Target, a PapB/FocB family fimbrial expression transcriptional regulator from Shewanella sp. Actino-trap-3: MNYLIQGGEPAERLQLLLQLTRIDSVEVIEALRSHYIYGLSKGNAAAVNCIEKSNLTRAIQRINEVAEVIEKVKALDWNKFGYKFEPREVA
Starting binder, a minibinder: QSLLSFTYERLEKIFSKYLPKDSPEFKSALEDFIEYLIRKAEFGSKEFPELARNPKKLEKMAESFAKFKKRRYGRGEEEEEEEEEED

Computed backbone of the complex, before any changes:
């Protein structure tokens, strides 16, 4: 639910999470960036990007669902490999 | 002239259509939008030059934001969820 930090997310992290969603609206993506990277409130982020707040709320829910799954995967990888993971041979 | 100077004058004009120019709401809304532009330039350098080349998009964003702030002007009597009202 709170897997991302308002105003505290690196652009690269948000971009990777978005790749795991079906979110493709330019305006919704920019609203997510406005909220998580630039630090605007949800209302302000939606308004500056000309979308309804409900659209942003749904996108936030979706991105948090993806982030939760990622954290679970990271926990499994941590238990198996620690923090020195070299995926070349596995891929 | 500087792009930021031009933008500020246009933003004031747009925001004054929706918020009283002497109000704290006007100052707050304008400051919030300017901070958004600063953050966008800081974190999205390619996007800021593109926005600067598209002043109509910038104006649309400012107008949407100012209308949102007008709906929230004054505490407790706006219908912020509902609306896109035409009147």
């Amino acid at each position: 639910m709170n897997y991302l930090i308002q105003g505290g997310e690196p652009a690269e992290r948000l971009q990777l999470l978005l790749q795991l969603t079906r979110i493709d609206s330019v305006e919704v993506i920019e609203a997510l960036r406005s909220h998580y990277i630039y630090g605007l409130s949800k209302g302000n982020a939606a308004a500056v990007n000309c979308i309804e707040k409900s659209n942003l709320t749904r996108a936030i829910q979706r991105i948090n669902e993806v982030a939760e799954v990622i954290e679970k995967v990271k926990a499994l990888d941590w238990n198996k490999f620690g923090y020195k993971f070299e995926p070349r041979e596995v891929a | 002239q500087s792009l930021l100077s031009f933008t500020y004058e246009r933003l004031e004009k747009i925001f004054s259509k929706y918020l009283p120019k002497d109000s704290p709401e006007f100052k707050s809304a304008l400051e919030d939008f300017i901070e958004y532009l600063i953050r966008k330039a800081e974190f999205g350098s390619k996007e800021f030059p593109e926005l600067a080349r598209n002043p109509k998009k910038l104006e649309k964003m400012a107008e949407s934001f100012a209308k949102f702030k007008k709906r929230r002007y004054g505490r407790g009597e706006e219908e912020e969820e509902e609306e896109e009202e035409e009147d």
The structures and the effects of every edit here were computed, the effects from scores of the modelled interface, and none was measured by experiment.

Problem: Binder residues F33 and F43 both sit in the binder's second helix. Is F33A+F43Q likely to make the binder stickier toward the target?

Solution: No, it is predicted to be far less sticky, so the starting design remains the current lead. In that design F33 rests against target V48, while F43 covers target I37 and Y38. With both edits, the model no longer settles on a dependable placement for the binder. A likely reason is the loss of greasy, aromatic surface facing a largely greasy patch. The edits came together, so neither can be blamed alone.

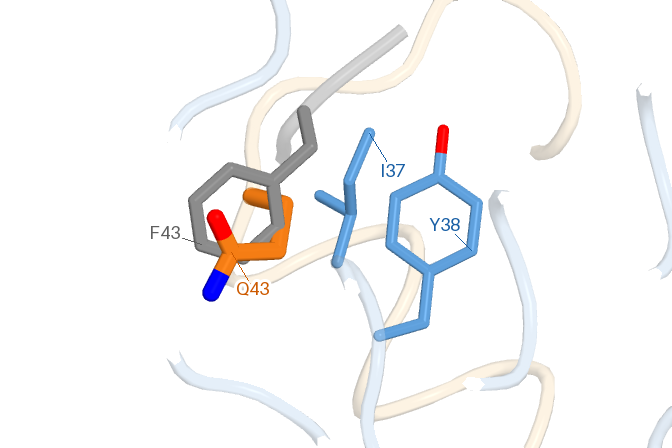
F43Q, from the pair F33A+F43Q, with the old side chain in gray, the new one in orange and target residues I37 and Y38 in blue. The close-ups each come from a single predicted structure, whose polar contacts are dashed; only those that persist from model to model count as bonds in the text.

Problem: Now position 43 changes by itself, to a long, charged side chain. True or false: with F43→K, the binder no longer binds the target as well as the current lead.

Solution: False; it is predicted to bind about as well, though no better, and the lead stays as it was. K43 still lies against target I37 and Y38, as F43 did. Lysine's long carbon chain can probably stand in for much of the ring's greasy contact.

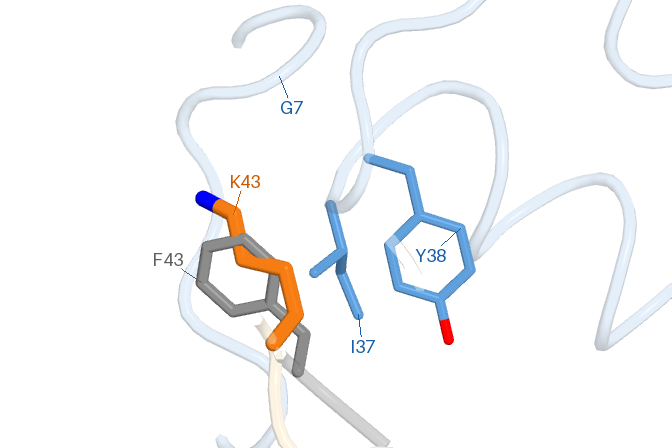
F43K beside target residues G7, I37 and Y38.

Problem: K69 is in the binder's fourth helix. Asparagine is also polar, but shorter and uncharged. Tell me whether K69→N affects how the binder binds the target.

Solution: It seems to: predicted binding weakens, and the lead keeps K69. The lysine hydrogen-bonds to target N44. N69 hardly reaches that residue, and the whole binder shifts in the model. The shorter side chain probably cannot span the gap, even though it could hydrogen-bond in principle.

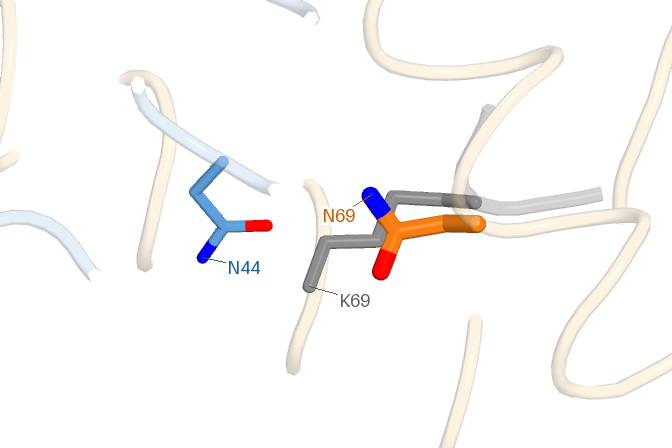
K69N beside target residue N44.

Problem: F68, also in the fourth helix, gains a hydroxyl group while keeping its ring. Rate F68→Y as positive, negative or null for affinity.

Solution: Positive, most likely: the prediction improves plainly, and Y68 is carried forward in the current lead. F68 touches target G43 and A47. Y68 keeps both and adds target N44, with some shift of the binder. The tyrosine probably suits this spot because its ring still covers the small residues while its polar end is at ease near a polar asparagine.

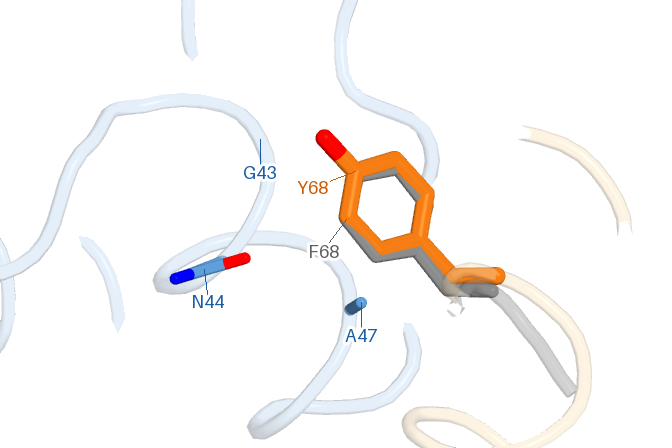
F68Y beside target residues G43, N44 and A47.

Problem: This round joins an edit in the second helix, D32→P, to one in the tail loop, E83→Q. Is D32P+E83Q likely to make the binder stickier toward the target?

Solution: No, it is predicted to be far less sticky, and the lead is kept. Neither original residue does much at the interface: D32 only grazes target N44, and E83 only grazes target K53. Lost contacts therefore explain little, yet the modelled placement becomes unreliable. Proline fits poorly inside a helix, so D32P is a reasonable suspect, but the pair was not separated.

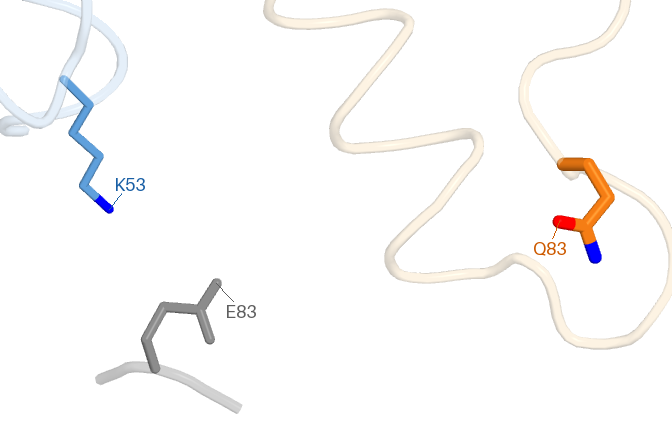
E83Q, from the pair D32P+E83Q, near target residue K53, with the variant laid onto the earlier design's pose.

Problem: Position 68 comes up again, this time swapping the tyrosine for a small polar side chain. True or false: with Y68→N, the binder no longer binds the target as well as the current lead.

Solution: True; it is predicted to bind far less well, so Y68 stays. The tyrosine touches target G43, N44 and A47, and with asparagine there the model finds no trustworthy placement. Polarity alone seems not to be enough here: the large aromatic ring probably supplies most of the contact.

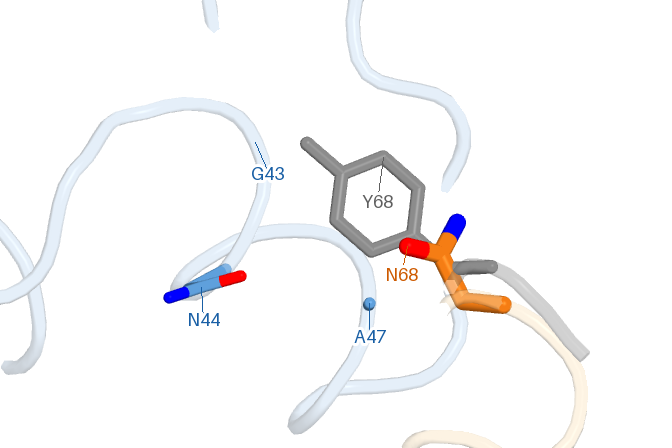
Y68N beside target residues G43, N44 and A47.

Problem: K69 is tested once more, now with a short, branched side chain. Tell me whether K69→T affects how the binder binds the target.

Solution: It seems to: predicted binding weakens, and the lead keeps K69. As with asparagine, the hydrogen bond to target N44 disappears and only a glancing contact is left. The binder shifts too. Its R39 gains hydrogen bonds to the backbone of target G7 and I37, but F33 leaves target V48, and S64 loses both its hydrogen bond to the backbone of target A47 and its contact with target C50. Short side chains probably fail here for want of reach.

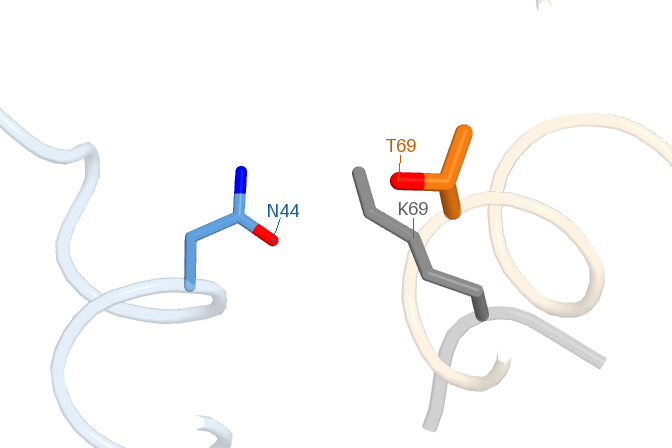
K69T beside target residue N44.

Problem: E85 lies in the acidic tail loop, and glutamine removes its charge while keeping its size. Rate E85→Q as positive, negative or null for affinity.

Solution: Null, most likely, so the lead is unchanged. In the model E85 forms a salt bridge with target K42, and Q85 has no lasting contact with the target. Losing a salt bridge at no predicted cost suggests that this one, out on a loop, contributes little.

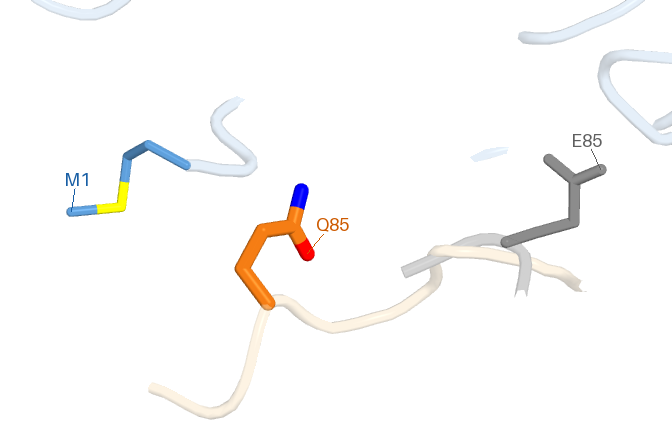
E85Q with target residue M1, the old binder laid onto the new pose.

Problem: M61 is in the fourth helix. The edit trades a greasy side chain for one of similar length with a positive charge. Is M61→K likely to make the binder stickier toward the target?

Solution: Yes, likely stickier: the predicted gain is plain, and K61 joins Y68 in the current lead. M61 only rests against target V48. K61 keeps that contact and adds hydrogen bonds to the backbone of V48 and to target N49. Lysine probably works because it offers both a carbon chain for the valine and a polar end for its neighbors.

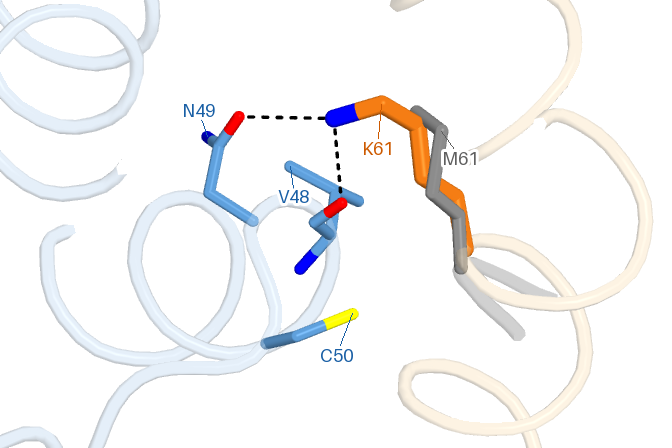
M61K beside target residues V48, N49 and C50.

Problem: Two edits arrive together, one adding a hydroxyl to a ring in the second helix and one placing a greasy residue in the tail. True or false: with F33Y+E84L, the binder no longer binds the target as well as the current lead.

Solution: True; it is predicted to bind far less well, and neither edit is kept. Y33 still touches target V48, as F33 did, and E84 had only a faint contact with target K42 to lose. The visible damage is elsewhere: K61 gives up its contacts with target V48 and N49. That fits a poorer interface, but the contacts don't show which edit is responsible.

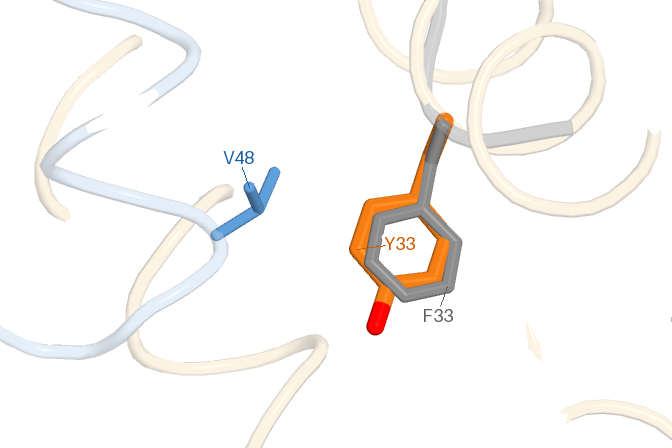
F33Y, from the pair F33Y+E84L, beside target residue V48.

Problem: E47, in the binder's third helix, becomes one carbon shorter and keeps its negative charge. Tell me whether E47→D affects how the binder binds the target.

Solution: It doesn't appear to, by prediction, and the lead keeps E47. The glutamate sits close to target E30, another negative charge. D47 leaves the same like-charged pairing, though it touches E30 less. With the charge unchanged, a flat result is unsurprising.

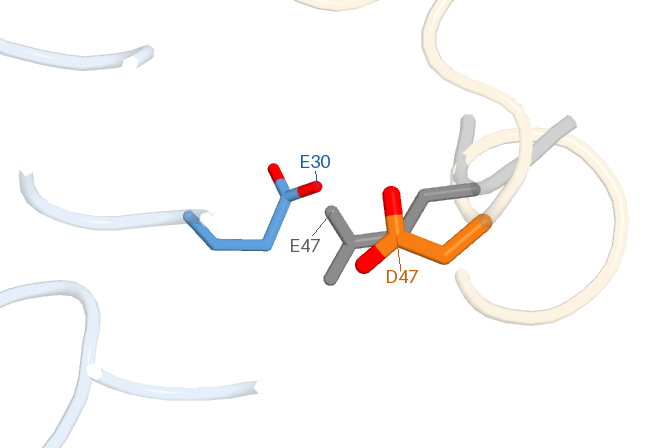
E47D beside target residue E30.

Problem: K40 in the second helix and R72 in the fourth both give up a positive charge for a greasy side chain. Rate K40M+R72L as positive, negative or null for affinity.

Solution: Positive, most likely: the predicted improvement is plain, and both edits enter the current lead. K40 has a salt bridge with target E30 and lies against target Y38. M40 gives up the first and keeps the second. R72 only brushes target N44, and L72 makes no lasting contact. Methionine may simply suit the tyrosine's ring better, but the edits were not tested apart, so the credit stays shared.

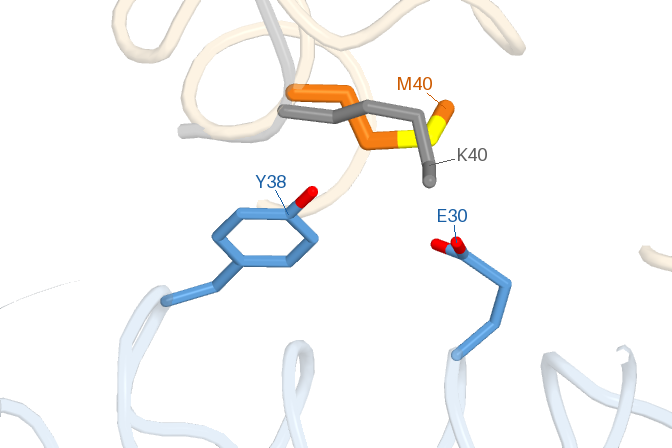
K40M, from the pair K40M+R72L, beside target residues E30 and Y38.

Problem: Two glutamates in the tail are shortened to aspartates. Is E83D+E86D likely to make the binder stickier toward the target?

Solution: No, its predicted stickiness is likely unchanged, and the lead stands. Neither position holds on to the target before or after the edits, and the negative charge is the same, so there is little here to alter.

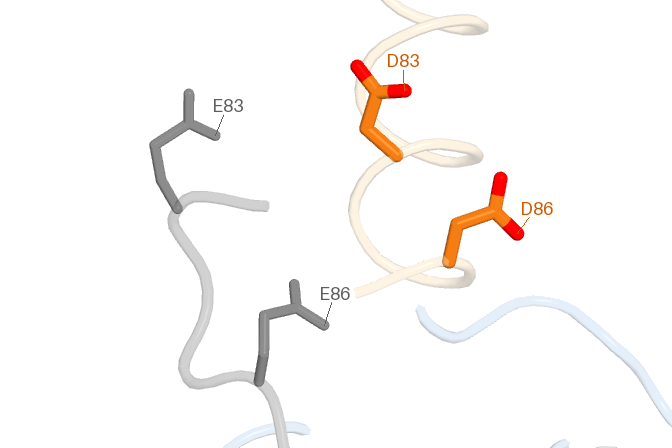
E83D+E86D, the old binder laid onto the new pose, with no target residue close enough to be drawn.

Problem: One of those tail edits is now made by itself. True or false: with E83→D, the binder no longer binds the target as well as the current lead.

Solution: False; it is predicted to bind just as well, but without a gain, so E83 remains. Position 83 has no lasting contact with the target in either version, and its charge is preserved.

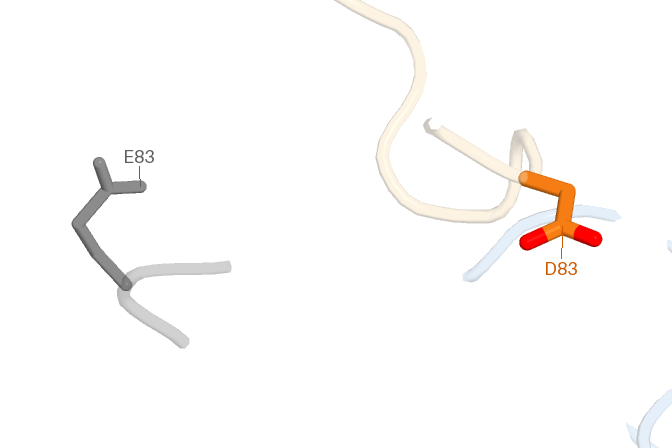
E83D, the old binder laid onto the new pose, with no target residue close enough to be drawn.

Problem: Y36, in the second helix, is exchanged for the largest aromatic side chain. Tell me whether Y36→W affects how the binder binds the target.

Solution: It seems to: predicted binding weakens, and the lead keeps Y36. The tyrosine touches target Y38, L40 and V48. W36 holds on to L40 and V48 and gains a hydrogen bond to target S34, but it loses Y38, and binder K60 loses its contact with target C50. The bulkier ring probably fits less well in a space that already suits tyrosine.

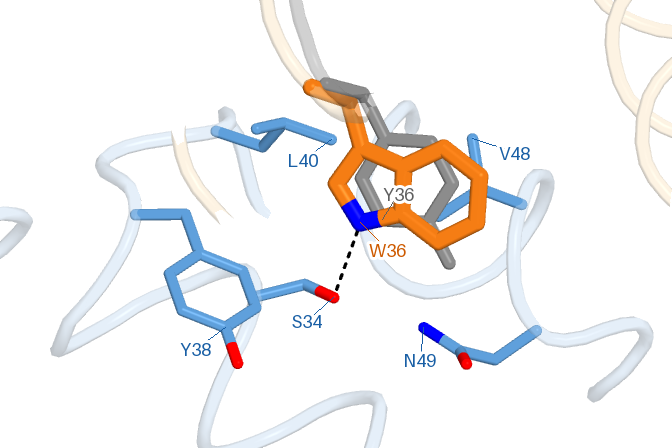
Y36W beside target residues S34, Y38, L40, V48 and N49.

Problem: E47 returns, this time losing its charge but keeping its length. Rate E47→Q as positive, negative or null for affinity.

Solution: Null, most likely, so E47 stays. The glutamine removes the clash of like charges with target E30 and even forms a hydrogen bond to it, which looks better on paper. The prediction doesn't move, as it didn't with aspartate, so this position probably has little influence on binding.

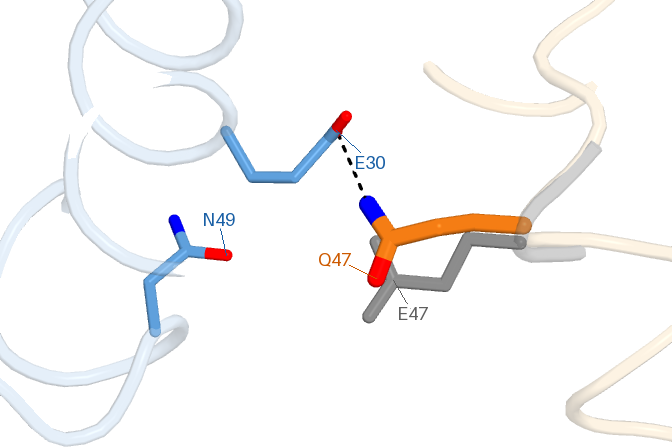
E47Q beside target residues E30 and N49.

Problem: D87 is the binder's last residue, and asparagine removes its side chain's charge. Is D87→N likely to make the binder stickier toward the target?

Solution: No, its predicted stickiness is likely unchanged, and the lead keeps D87. Position 87 has no lasting contact with the target either way. A hydrogen bond from binder S45 to target Y38 does appear elsewhere, but without any predicted benefit.

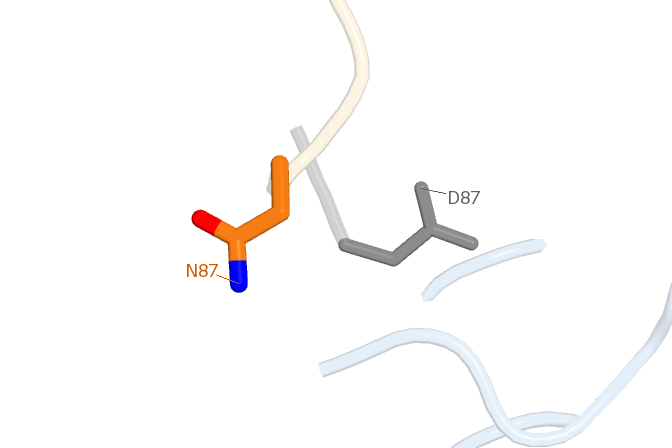
D87N, the old binder laid onto the new pose, with no target residue close enough to be drawn.

Problem: Two more tail positions change, one of them to proline. True or false: with E79P+E83D, the binder no longer binds the target as well as the current lead.

Solution: False; it is predicted to bind about as well, and the lead is not replaced. E79 has a salt bridge with target K53 that P79 cannot make, while position 83 is idle throughout. The bridge seems to be worth little, perhaps because it forms from a loop.

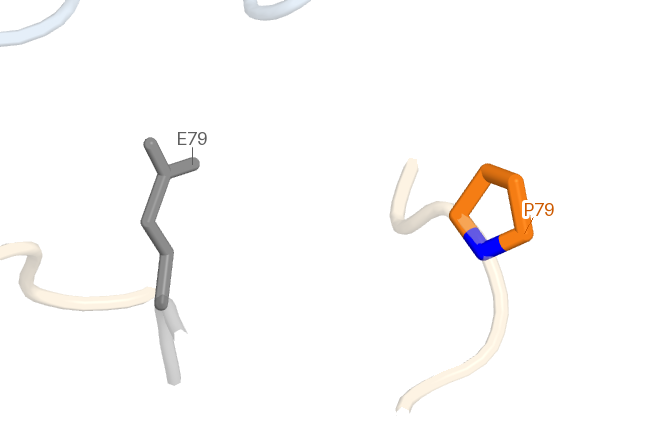
E79P, from the pair E79P+E83D, the old binder laid onto the new pose, with no target residue close enough to be drawn.

Problem: E85 is revisited, with a ring in place of the acid. Tell me whether E85→H affects how the binder binds the target.

Solution: It doesn't appear to, by prediction, and the lead keeps E85. In this lead, position 85 makes no lasting contact before or after the edit. Binder E79 gains a hydrogen bond to target S41, again with no predicted payoff.

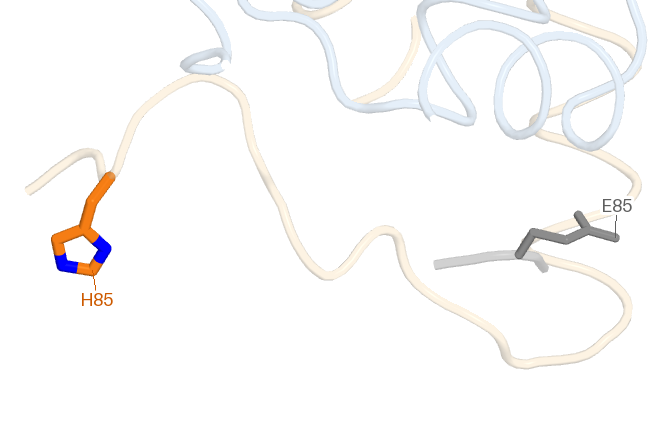
E85H, the old binder laid onto the new pose, with no target residue close enough to be drawn.

The best design overall is therefore the lead carrying F68Y, M61K, K40M and R72L, and it is predicted to bind far better than the starting binder.
Best design: QSLLSFTYERLEKIFSKYLPKDSPEFKSALEDFIEYLIRMAEFGSKEFPELARNPKKLEKKAESFAKYKKRLYGRGEEEEEEEEEED

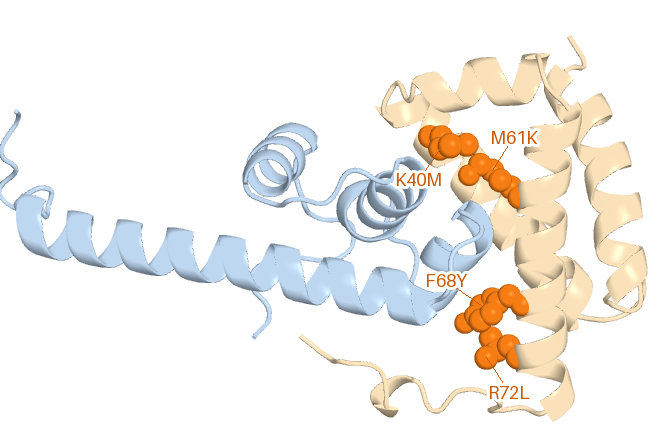
The whole final complex, with the target in pale blue, the binder in pale orange and the side chains that differ from the start as orange spheres.

What does this target want from a binder? The predictions favor a helical face that covers the greasy patch around target I37, Y38, A47 and V48 and also meets the polar groups at its edge. Position 68 wants a large aromatic ring, with tyrosine ahead of phenylalanine and asparagine far behind. Position 36 favors tyrosine over the bulkier tryptophan. Position 61 favors lysine, which can touch V48 and hydrogen-bond around it, and position 69 needs lysine's reach to N44, since both shorter side chains weaken the prediction.

Other lessons are looser. Methionine at 40 goes with a gain, but only alongside R72L. Phenylalanine at 33 is the safe choice, although both edits there came with a partner. Position 43 accepts phenylalanine or lysine, and its glutamine was seen only in a failing pair. Position 47 tolerates glutamate, aspartate and glutamine alike.

The predictions advise against short side chains at 68 and 69, and suggest caution with proline inside the second helix. They also give little reason to rely on the acidic tail: its salt bridges to target lysines can vanish without a predicted loss, and most edits there change nothing.